Q: How does a small helical binder grip a site where greasy side chains lie among charged ones? It has to cover the former without leaving the latter short of water or partners. The target here is gluconokinase from Photobacterium.

Its sequence is: MTPSLNLTYAPNVLFLFGLSGAGKSYVGDVIGQNSGWHVYHADEDLTQEMRRVISEQKPFTEQMRDDFFVKIVSRIKQLQKQHKKIVVTQGAYKNKHRHYLLQSIDDLELIMVSASDSLIHKRLEHRHNGISNQSAAAIKHVFETPNHLAHVIENNEGSEFIIQQLNALYANARSAAA

The starting minibinder is: MRRRRRDEDDEEDLIEELEELMELYESLSKALEKLMEKLKEDNSEENAEEFFAFFEMFDFISGAIEDALEEIEEEEQ

This is the structural model for those sequences.
Amino acid sequence: MTPSLNLTYAPNVLFLFGLSGAGKSYVGDVIGQNSGWHVYHADEDLTQEMRRVISEQKPFTEQMRDDFFVKIVSRIKQLQKQHKKIVVTQGAYKNKHRHYLLQSIDDLELIMVSASDSLIHKRLEHRHNGISNQSAAAIKHVFETPNHLAHVIENNEGSEFIIQQLNALYANARSAAA
Amino acid sequence: MRRRRRDEDDEEDLIEELEELMELYESLSKALEKLMEKLKEDNSEENAEEFFAFFEMFDFISGAIEDALEEIEEEEQ
Repeated sequence: MTPSLNLTYAPNVLFLFGLSGAGKSYVGDVIGQNSGWHVYHADEDLTQEMRRVISEQKPFTEQMRDDFFVKIVSRIKQLQKQHKKIVVTQGAYKNKHRHYLLQSIDDLELIMVSASDSLIHKRLEHRHNGISNQSAAAIKHVFETPNHLAHVIENNEGSEFIIQQLNALYANARSAAA
Repeated sequence: MRRRRRDEDDEEDLIEELEELMELYESLSKALEKLMEKLKEDNSEENAEEFFAFFEMFDFISGAIEDALEEIEEEEQ
């Protein structure tokens, strides 16, 4: 039924991005638990600075977001000294940051984690205590459609389906190029 | 360093942290409700970006609350 996860042809770094509620962190944990890859949930490095910004009643600006992606890249490079295979998770809503990742880290591929609109809505409703309908619509408005290559993993049916999709991408050498 | 009654002191520190996070959550929630009404009235790029800036903080705080709750549950075991 469920084959073992096989990432033989995956790059050294997988970067999982997508809308809030899509389940990026869950997919990252599935990879880590089933492959032994190091998992870096990049928002963990933002915790202290984000709390400080909110307590000072300041907006989280685009410049602050740019600075955080510089830190994320630096952290990935530091982790690469100790780990050959790394999966990273972050929202990365804007094309400029996804391009920065592609330009800064060798052998990195982007994966958009997606889920059905109804499932994203339900997850955000649970997490955000009633703002979820409006939040999902607004998030889709500000999420930039990728203008670069990215694979897609659908997170609608749990870990079995995630593994099947990852195996389809990475268990065998890909033959086609566009 | 040492080992005072760490479980009780650590849990009290986590509870205080949770209370702070809940206050920030409430403040951001109120701000987001106003920004959503503004976006409904004027669906401009400027209003959408302002909403995004605050929503990202709100989503982050929500995650921190979930993490703190998980930590408290683990220490009770």

A: The binder offers a similar mixture, mostly from its second helix, where phenylalanines and a methionine sit among acidic residues. Every structure and outcome discussed here comes from computational prediction, and none from a binding measurement. Each round makes substitutions in the best binder so far, called the parent.

Q: The first round changes Met1 to Phe. This loop residue has no lasting contact with the target. What happens?

A: Predicted affinity falls, and the variant cannot be placed reliably on the target. The contacts do not explain why. The starting design remains the parent.

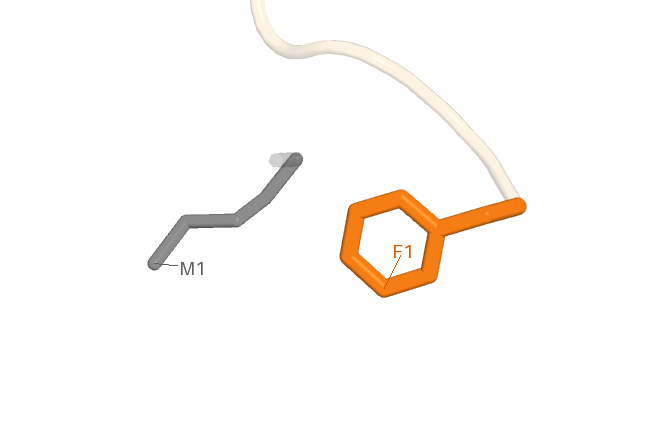
Met1 to Phe, overlaid on the parent's pose, with the old side chain gray and the new one orange; target residues, blue in close-ups, are too distant to appear. Only one of the repeated predictions is pictured each time, with dashes for its possible hydrogen bonds; the description keeps to bonds found in a majority of the models.

Q: What about Asp59 to Glu, Gly63 to Asp and Ala64 to Leu, in the second helix? Asp59 hydrogen-bonds to target Ser20 and His128 and pairs with target Arg127, which Gly63 grazes. Ala64 has no regular partner.

A: The combination is predicted to be harmless, but brings no gain and is not kept. Glu59 retains only target Ser20, while Leu64 brushes target Thr47. Asp63 forms a salt bridge with target Arg127 but sits near the like charge of target Asp43, so gains and losses may cancel.

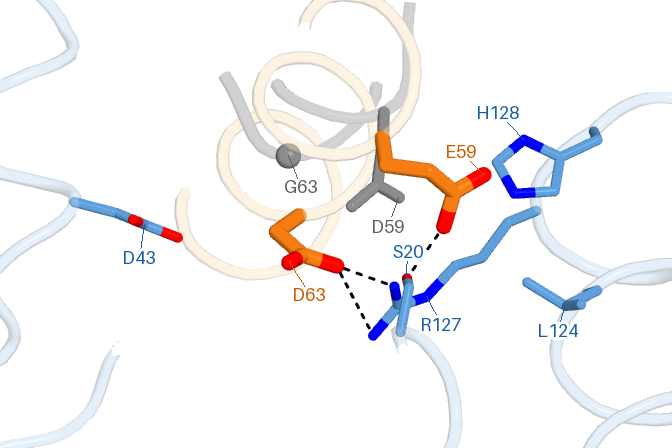
Asp59 to Glu and Gly63 to Asp, with target Ser20, Asp43, Arg127 and His128.

Q: And Asp59 to Trp alone, replacing that same polar side chain with a large ring?

A: It underperforms in silico, with no dependable binding arrangement. Losing the carboxylate's interactions may be costly in this sequence, though that does not show that a ring cannot fit.

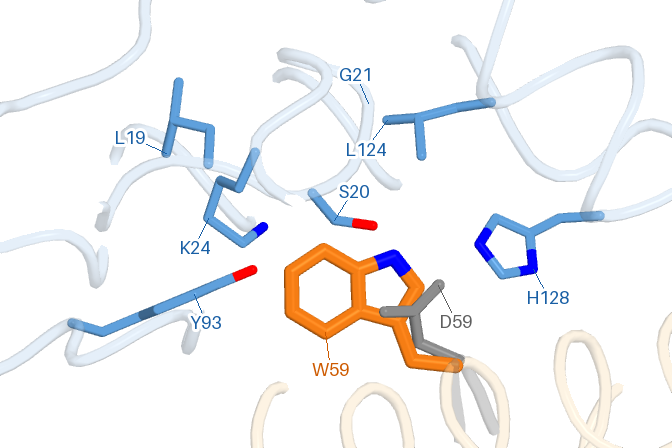
Asp59 to Trp, overlaid on the parent's pose, near target Ser20, Tyr93 and His128.

Q: Next come Glu17 to Leu and Lys40 to Arg in the first helix, with Phe60 to Lys in the second. Glu17 pairs with target Arg51, Lys40 grazes target Gln134, and binder Phe60 rests against target Asp43, Leu46, Thr47 and Met50.

A: The predicted effect is negative, and the new contacts are uncertain. A lost salt bridge or a charge placed on a partly greasy patch could be responsible, but the substitutions cannot be separated.

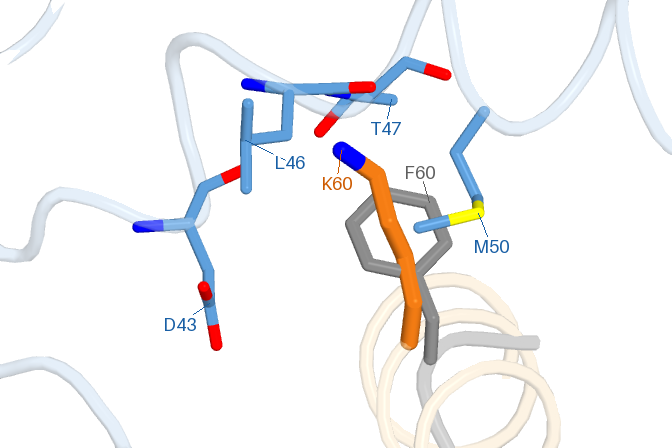
Binder Phe60 to Lys, overlaid on the parent's pose, with target Asp43, Leu46, Thr47 and Met50.

Q: Suppose Phe52 to Glu accompanies Asp59 to Glu. Phe52, in the second helix, lies against target Arg65, Tyr93 and Val142, and Asp59 has its polar bonds around target Ser20.

A: That pair is predicted to be harmful, leaving no convincing complex. Glu59 is tolerated in the earlier combination, so suspicion falls on Glu52, which would put a charge where a ring covers nonpolar surface.

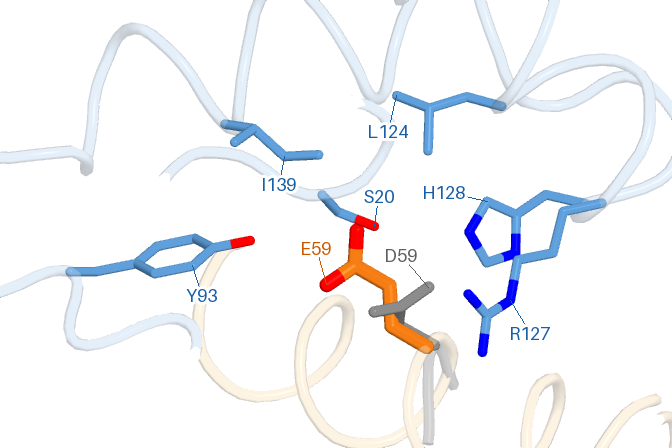
Asp59 to Glu, overlaid on the parent's pose, near target Ser20, Arg127 and His128.

Q: How do Ala53 to Lys, Asp59 to Gln and Ala64 to Tyr fare? Ala53 lightly contacts target Phe60 and Arg65, Asp59 pairs with target Arg127, and Ala64 is unengaged.

A: Predicted affinity drops, and the binder's placement is unresolved. Lysine might crowd the interface or repel target Arg65, and neutral glutamine cannot make a salt bridge, but no single cause is isolated.

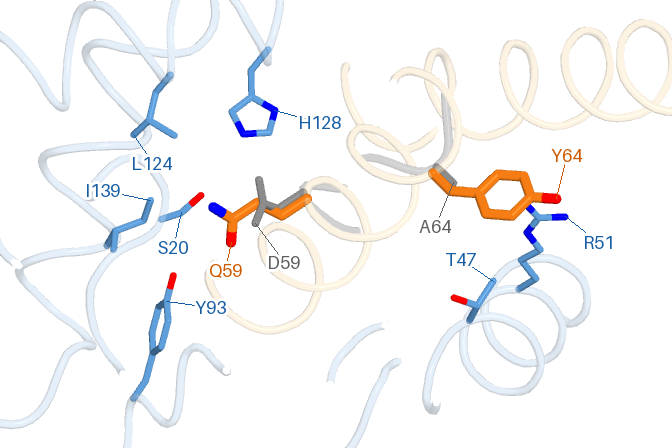
Asp59 to Gln and Ala64 to Tyr, overlaid on the parent's pose, with target Ser20, Thr47, Arg51 and His128.

Q: Glu56, in the second helix, forms a salt bridge with target Arg65. What does Glu56 to Ser do?

A: It underperforms in silico and yields no trustworthy pose. Serine is short and uncharged, so the likely cost is the lost pairing with that arginine.

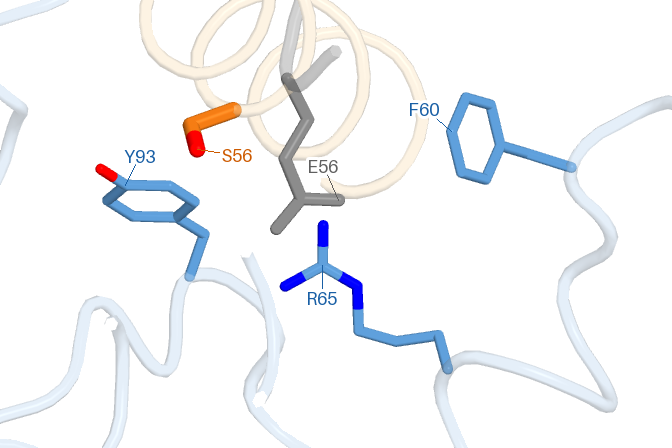
Glu56 to Ser, with target Phe60, Arg65 and Tyr93.

Q: Now take Leu39 to Trp with Asp59 to Trp. Leu39, in the first helix, makes no persistent target contact, while Asp59 holds target Ser20, Arg127 and His128.

A: Predicted affinity is about unchanged, and the parent stays. The binder shifts, and Trp59 makes a backbone hydrogen bond with target Ser20 while nestling against target Tyr93, Ile120, Leu124 and Ile139. Nonpolar packing may replace the lost polar bonds. Trp39 stays off the target, so why it offsets the penalty of Trp59 alone is unclear.

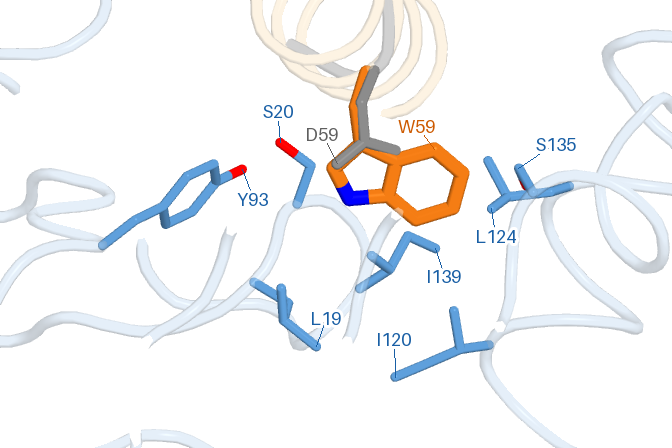
Asp59 to Trp, with the parent overlaid on the new pose, among target Ser20, Tyr93, Ile120, Leu124 and Ile139.

Q: What about Glu66 to Arg? This second-helix glutamate leans on target Arg127 and forms a salt bridge with it.

A: The substitution is predicted to be harmful, with no clear docking position. Reversing the charge probably turns attraction into repulsion.

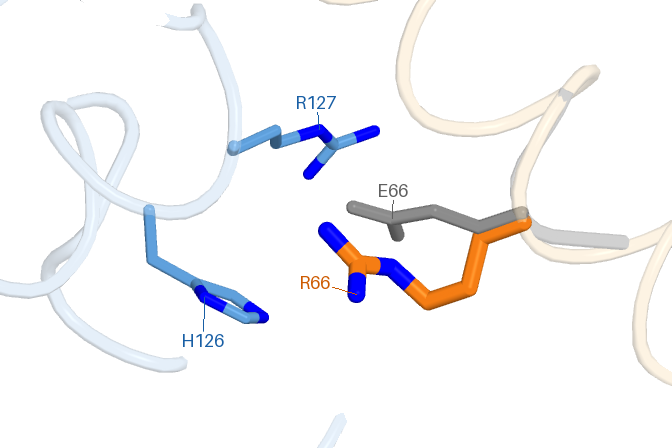
Glu66 to Arg, overlaid on the parent's pose, beside target His126 and Arg127.

Q: Consider Tyr25 to Arg, Phe60 to Ile and Asp67 to Leu. Tyr25, in the first helix, skims target Arg127, His128 and Asn129. Binder Phe60 covers the patch around target Leu46, and Asp67 has no stable partner.

A: The predicted effect is positive, and all three enter the new parent. Ile60 keeps target Asp43, Leu46 and Thr47 but loses Met50. Leu67 just reaches target Glu44, and Arg25 has no consistent contact. A smaller hydrophobic residue seems sufficient at binder position 60, but these contacts do not identify the source of the gain.

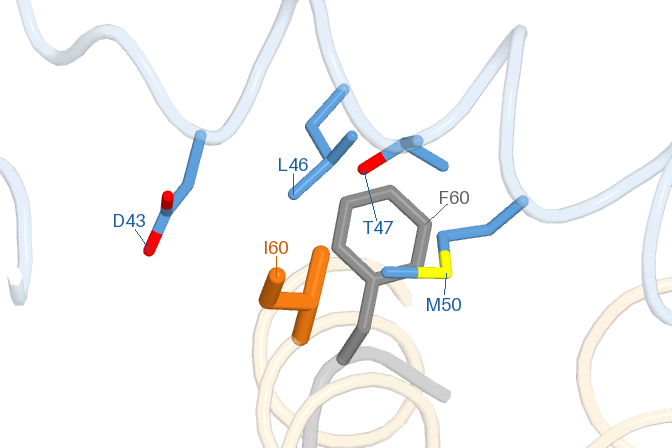
Binder Phe60 to Ile, with target Asp43, Leu46, Thr47 and Met50.

Q: Ser27, in the first helix, has no sustained target contact. What follows from Ser27 to Met?

A: Predicted affinity rises, and Met27 is carried forward. It only brushes target Ile54, although elsewhere binder Glu20 gains a salt bridge with target Arg51, and a few packing contacts come and go. The longer side chain may extend the nonpolar edge of the interface.

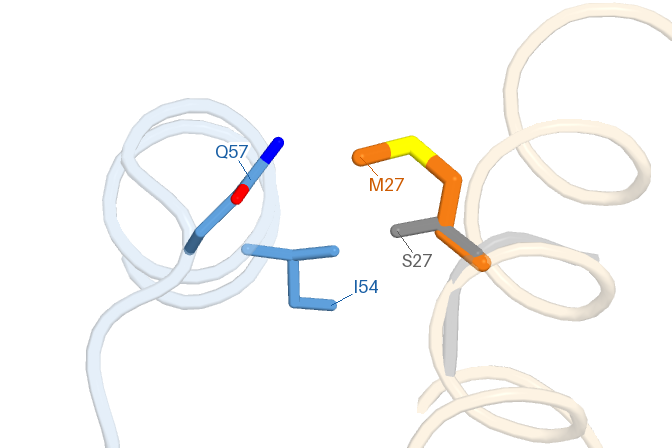
Ser27 to Met, near target Ile54 and Gln57.

Q: Then Glu49 to Lys, Phe52 to Glu and Glu66 to Asp? Glu49 pairs with target Lys94, Phe52 contacts target Arg65, Tyr93, Lys94 and Val142, and Glu66 pairs with target Arg127.

A: Predicted affinity falls sharply, and no reliable complex emerges. Lys49 could repel target Lys94, and the ring at binder position 52 is again missing, though each substitution's share is unknown.

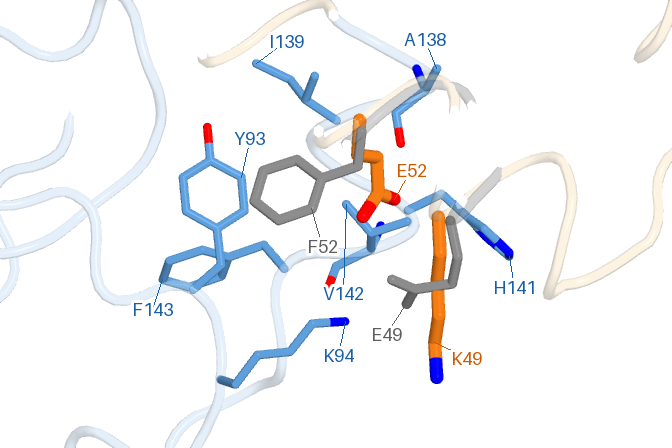
Phe52 to Glu and Glu49 to Lys, overlaid on the parent's pose, with target Tyr93, Lys94 and Val142.

Q: Met57, in the second helix, sits among target Met50, Val53, Ile54, Pro59 and Phe60. How does Met57 to Ile do?

A: It is predicted to be strongly harmful, and the binding geometry becomes uncertain. Both residues are hydrophobic, which points to shape: methionine is long and flexible, whereas isoleucine branches near the backbone and may fit this pocket poorly.

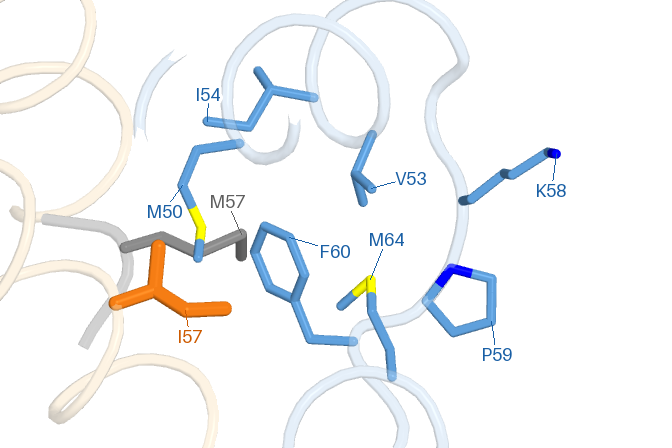
Met57 to Ile, among target Met50, Val53, Ile54, Pro59 and Phe60.

Q: What if Met57 to Gln comes with Met1 to Phe and Glu66 to Asp? Met57 fills that pocket, Met1 is off the interface, and Glu66 holds target Arg127.

A: The variant underperforms in silico. Gln57 contacts target Ile54 and Phe60 and hydrogen-bonds to the backbone of target Lys58. Asp66 keeps the salt bridge and Phe1 finds no partner, while the bridges to target Arg51 disappear. Glutamine may mimic methionine's shape with less nonpolar packing, but its effect is not isolated.

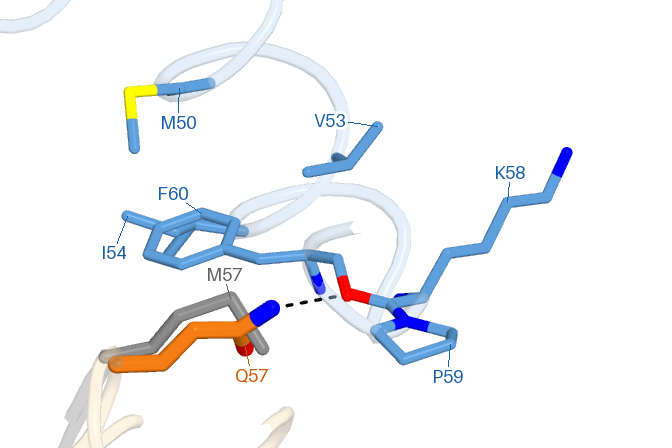
Met57 to Gln, with target Ile54, Lys58 and Phe60.

Q: How about Ala53 to Gly with Ala64 to Leu? Ala53 grazes target Pro59, Phe60 and Arg65, and Ala64 now grazes target Thr47.

A: The pair is predicted to be helpful and joins the parent. The binder shifts, giving up its salt bridges to target Arg51. Gly53 makes a backbone-to-backbone hydrogen bond with target Phe60, and Leu64 lies against target Asp43 and Glu44. Removing a methyl group may let the backbones approach, though either substitution could contribute.

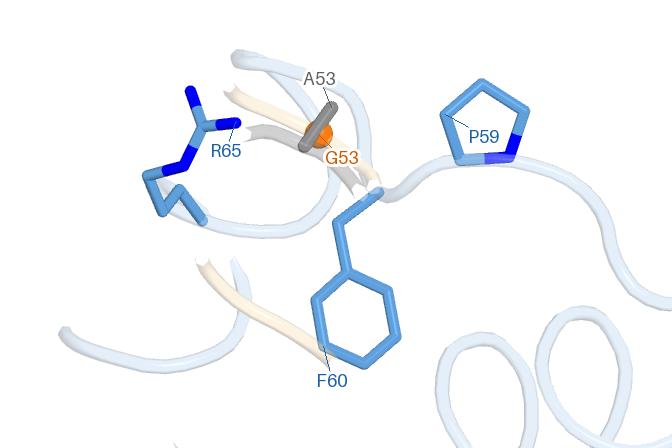
Ala53 to Gly, beside target Pro59, Phe60 and Arg65.

Q: And Leu24 to Phe, Gly53 to Ile and Phe54 to Thr? Leu24, in the first helix, skims target Ile54, Gly53 has that backbone bond, and Phe54 covers target Gln57, Lys58 and Pro59.

A: The predicted effect is negative. In a shifted pose, Phe24 meets target Met50, Arg51 and Ile54, Ile53 meets target Phe60, Thr61 and Glu62, and Thr54 meets target Phe60. The added packing perhaps fails to repay the loss of the backbone bond and the Phe54 ring.

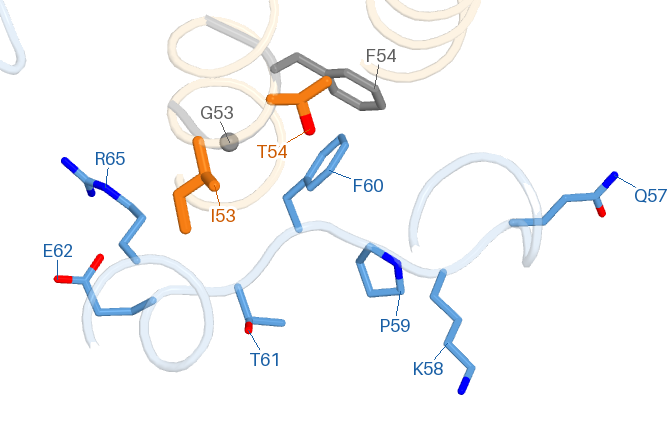
Gly53 to Ile and Phe54 to Thr, with target Gln57 through Glu62.

Q: What of Phe51 to Val, Phe52 to Asp and Leu64 to Arg? Both rings touch target Val142, Phe52 also touches target Arg65, Tyr93 and Lys94, and Leu64 rests on target Asp43 and Glu44.

A: This variant underperforms by a wide margin in silico and docks differently. Val51 lands on target Met50, Arg64 on target Val142, and Asp52 near the like-charged target Asp43. Losing both rings plausibly removes an anchor that orients the helix.

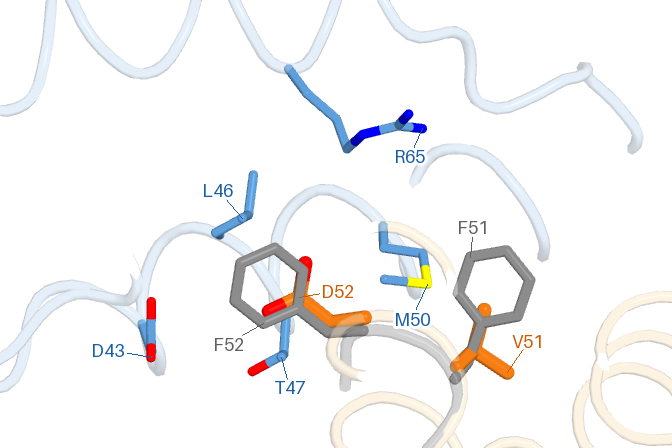
Phe52 to Asp and Phe51 to Val, with the parent overlaid on the new pose, near target Asp43, Met50 and Arg65.

Q: Which design is best overall?

A: The parent carrying Tyr25 to Arg, Ser27 to Met, Ala53 to Gly, Phe60 to Ile, Ala64 to Leu and Asp67 to Leu. It far outperforms the start in silico, with a confidently predicted interface.

Its sequence is: MRRRRRDEDDEEDLIEELEELMELREMLSKALEKLMEKLKEDNSEENAEEFFGFFEMFDIISGLIELALEEIEEEEQ

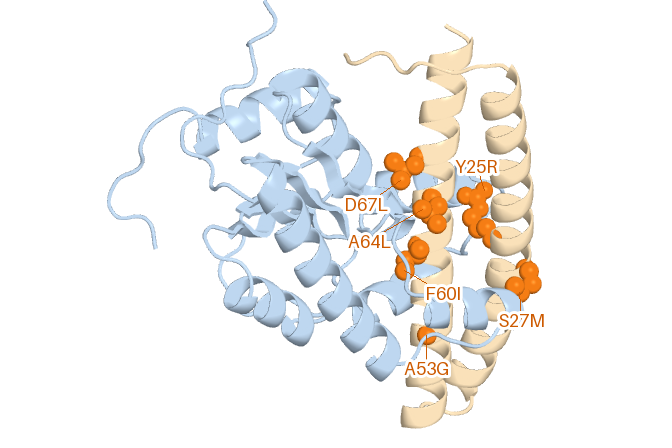
The whole final complex, with the target pale blue, the binder pale orange and side chains that differ from the start as orange spheres.

Q: So what does this target want from a binder?

A: The predictions favor a second helix with flexible, nonpolar Met57 against target Val53, Ile54 and Phe60, and acids at binder positions 56 and 66 facing target Arg65 and Arg127. Single substitutions support these, as well as Met27 in the first helix. Binder Asp59 hydrogen-bonds to target Ser20 and Tyr93, although Glu or Trp is tolerated in some combinations.

Less directly, grouped substitutions favor rings at binder positions 51, 54 and especially 52, a tiny residue at 53, and aliphatic side chains at 60, 64 and 67. The predictions argue against isoleucine at 57, an acid at 52, bulk at 53, and positive charges facing the target's Arg65, Lys94 or Arg127.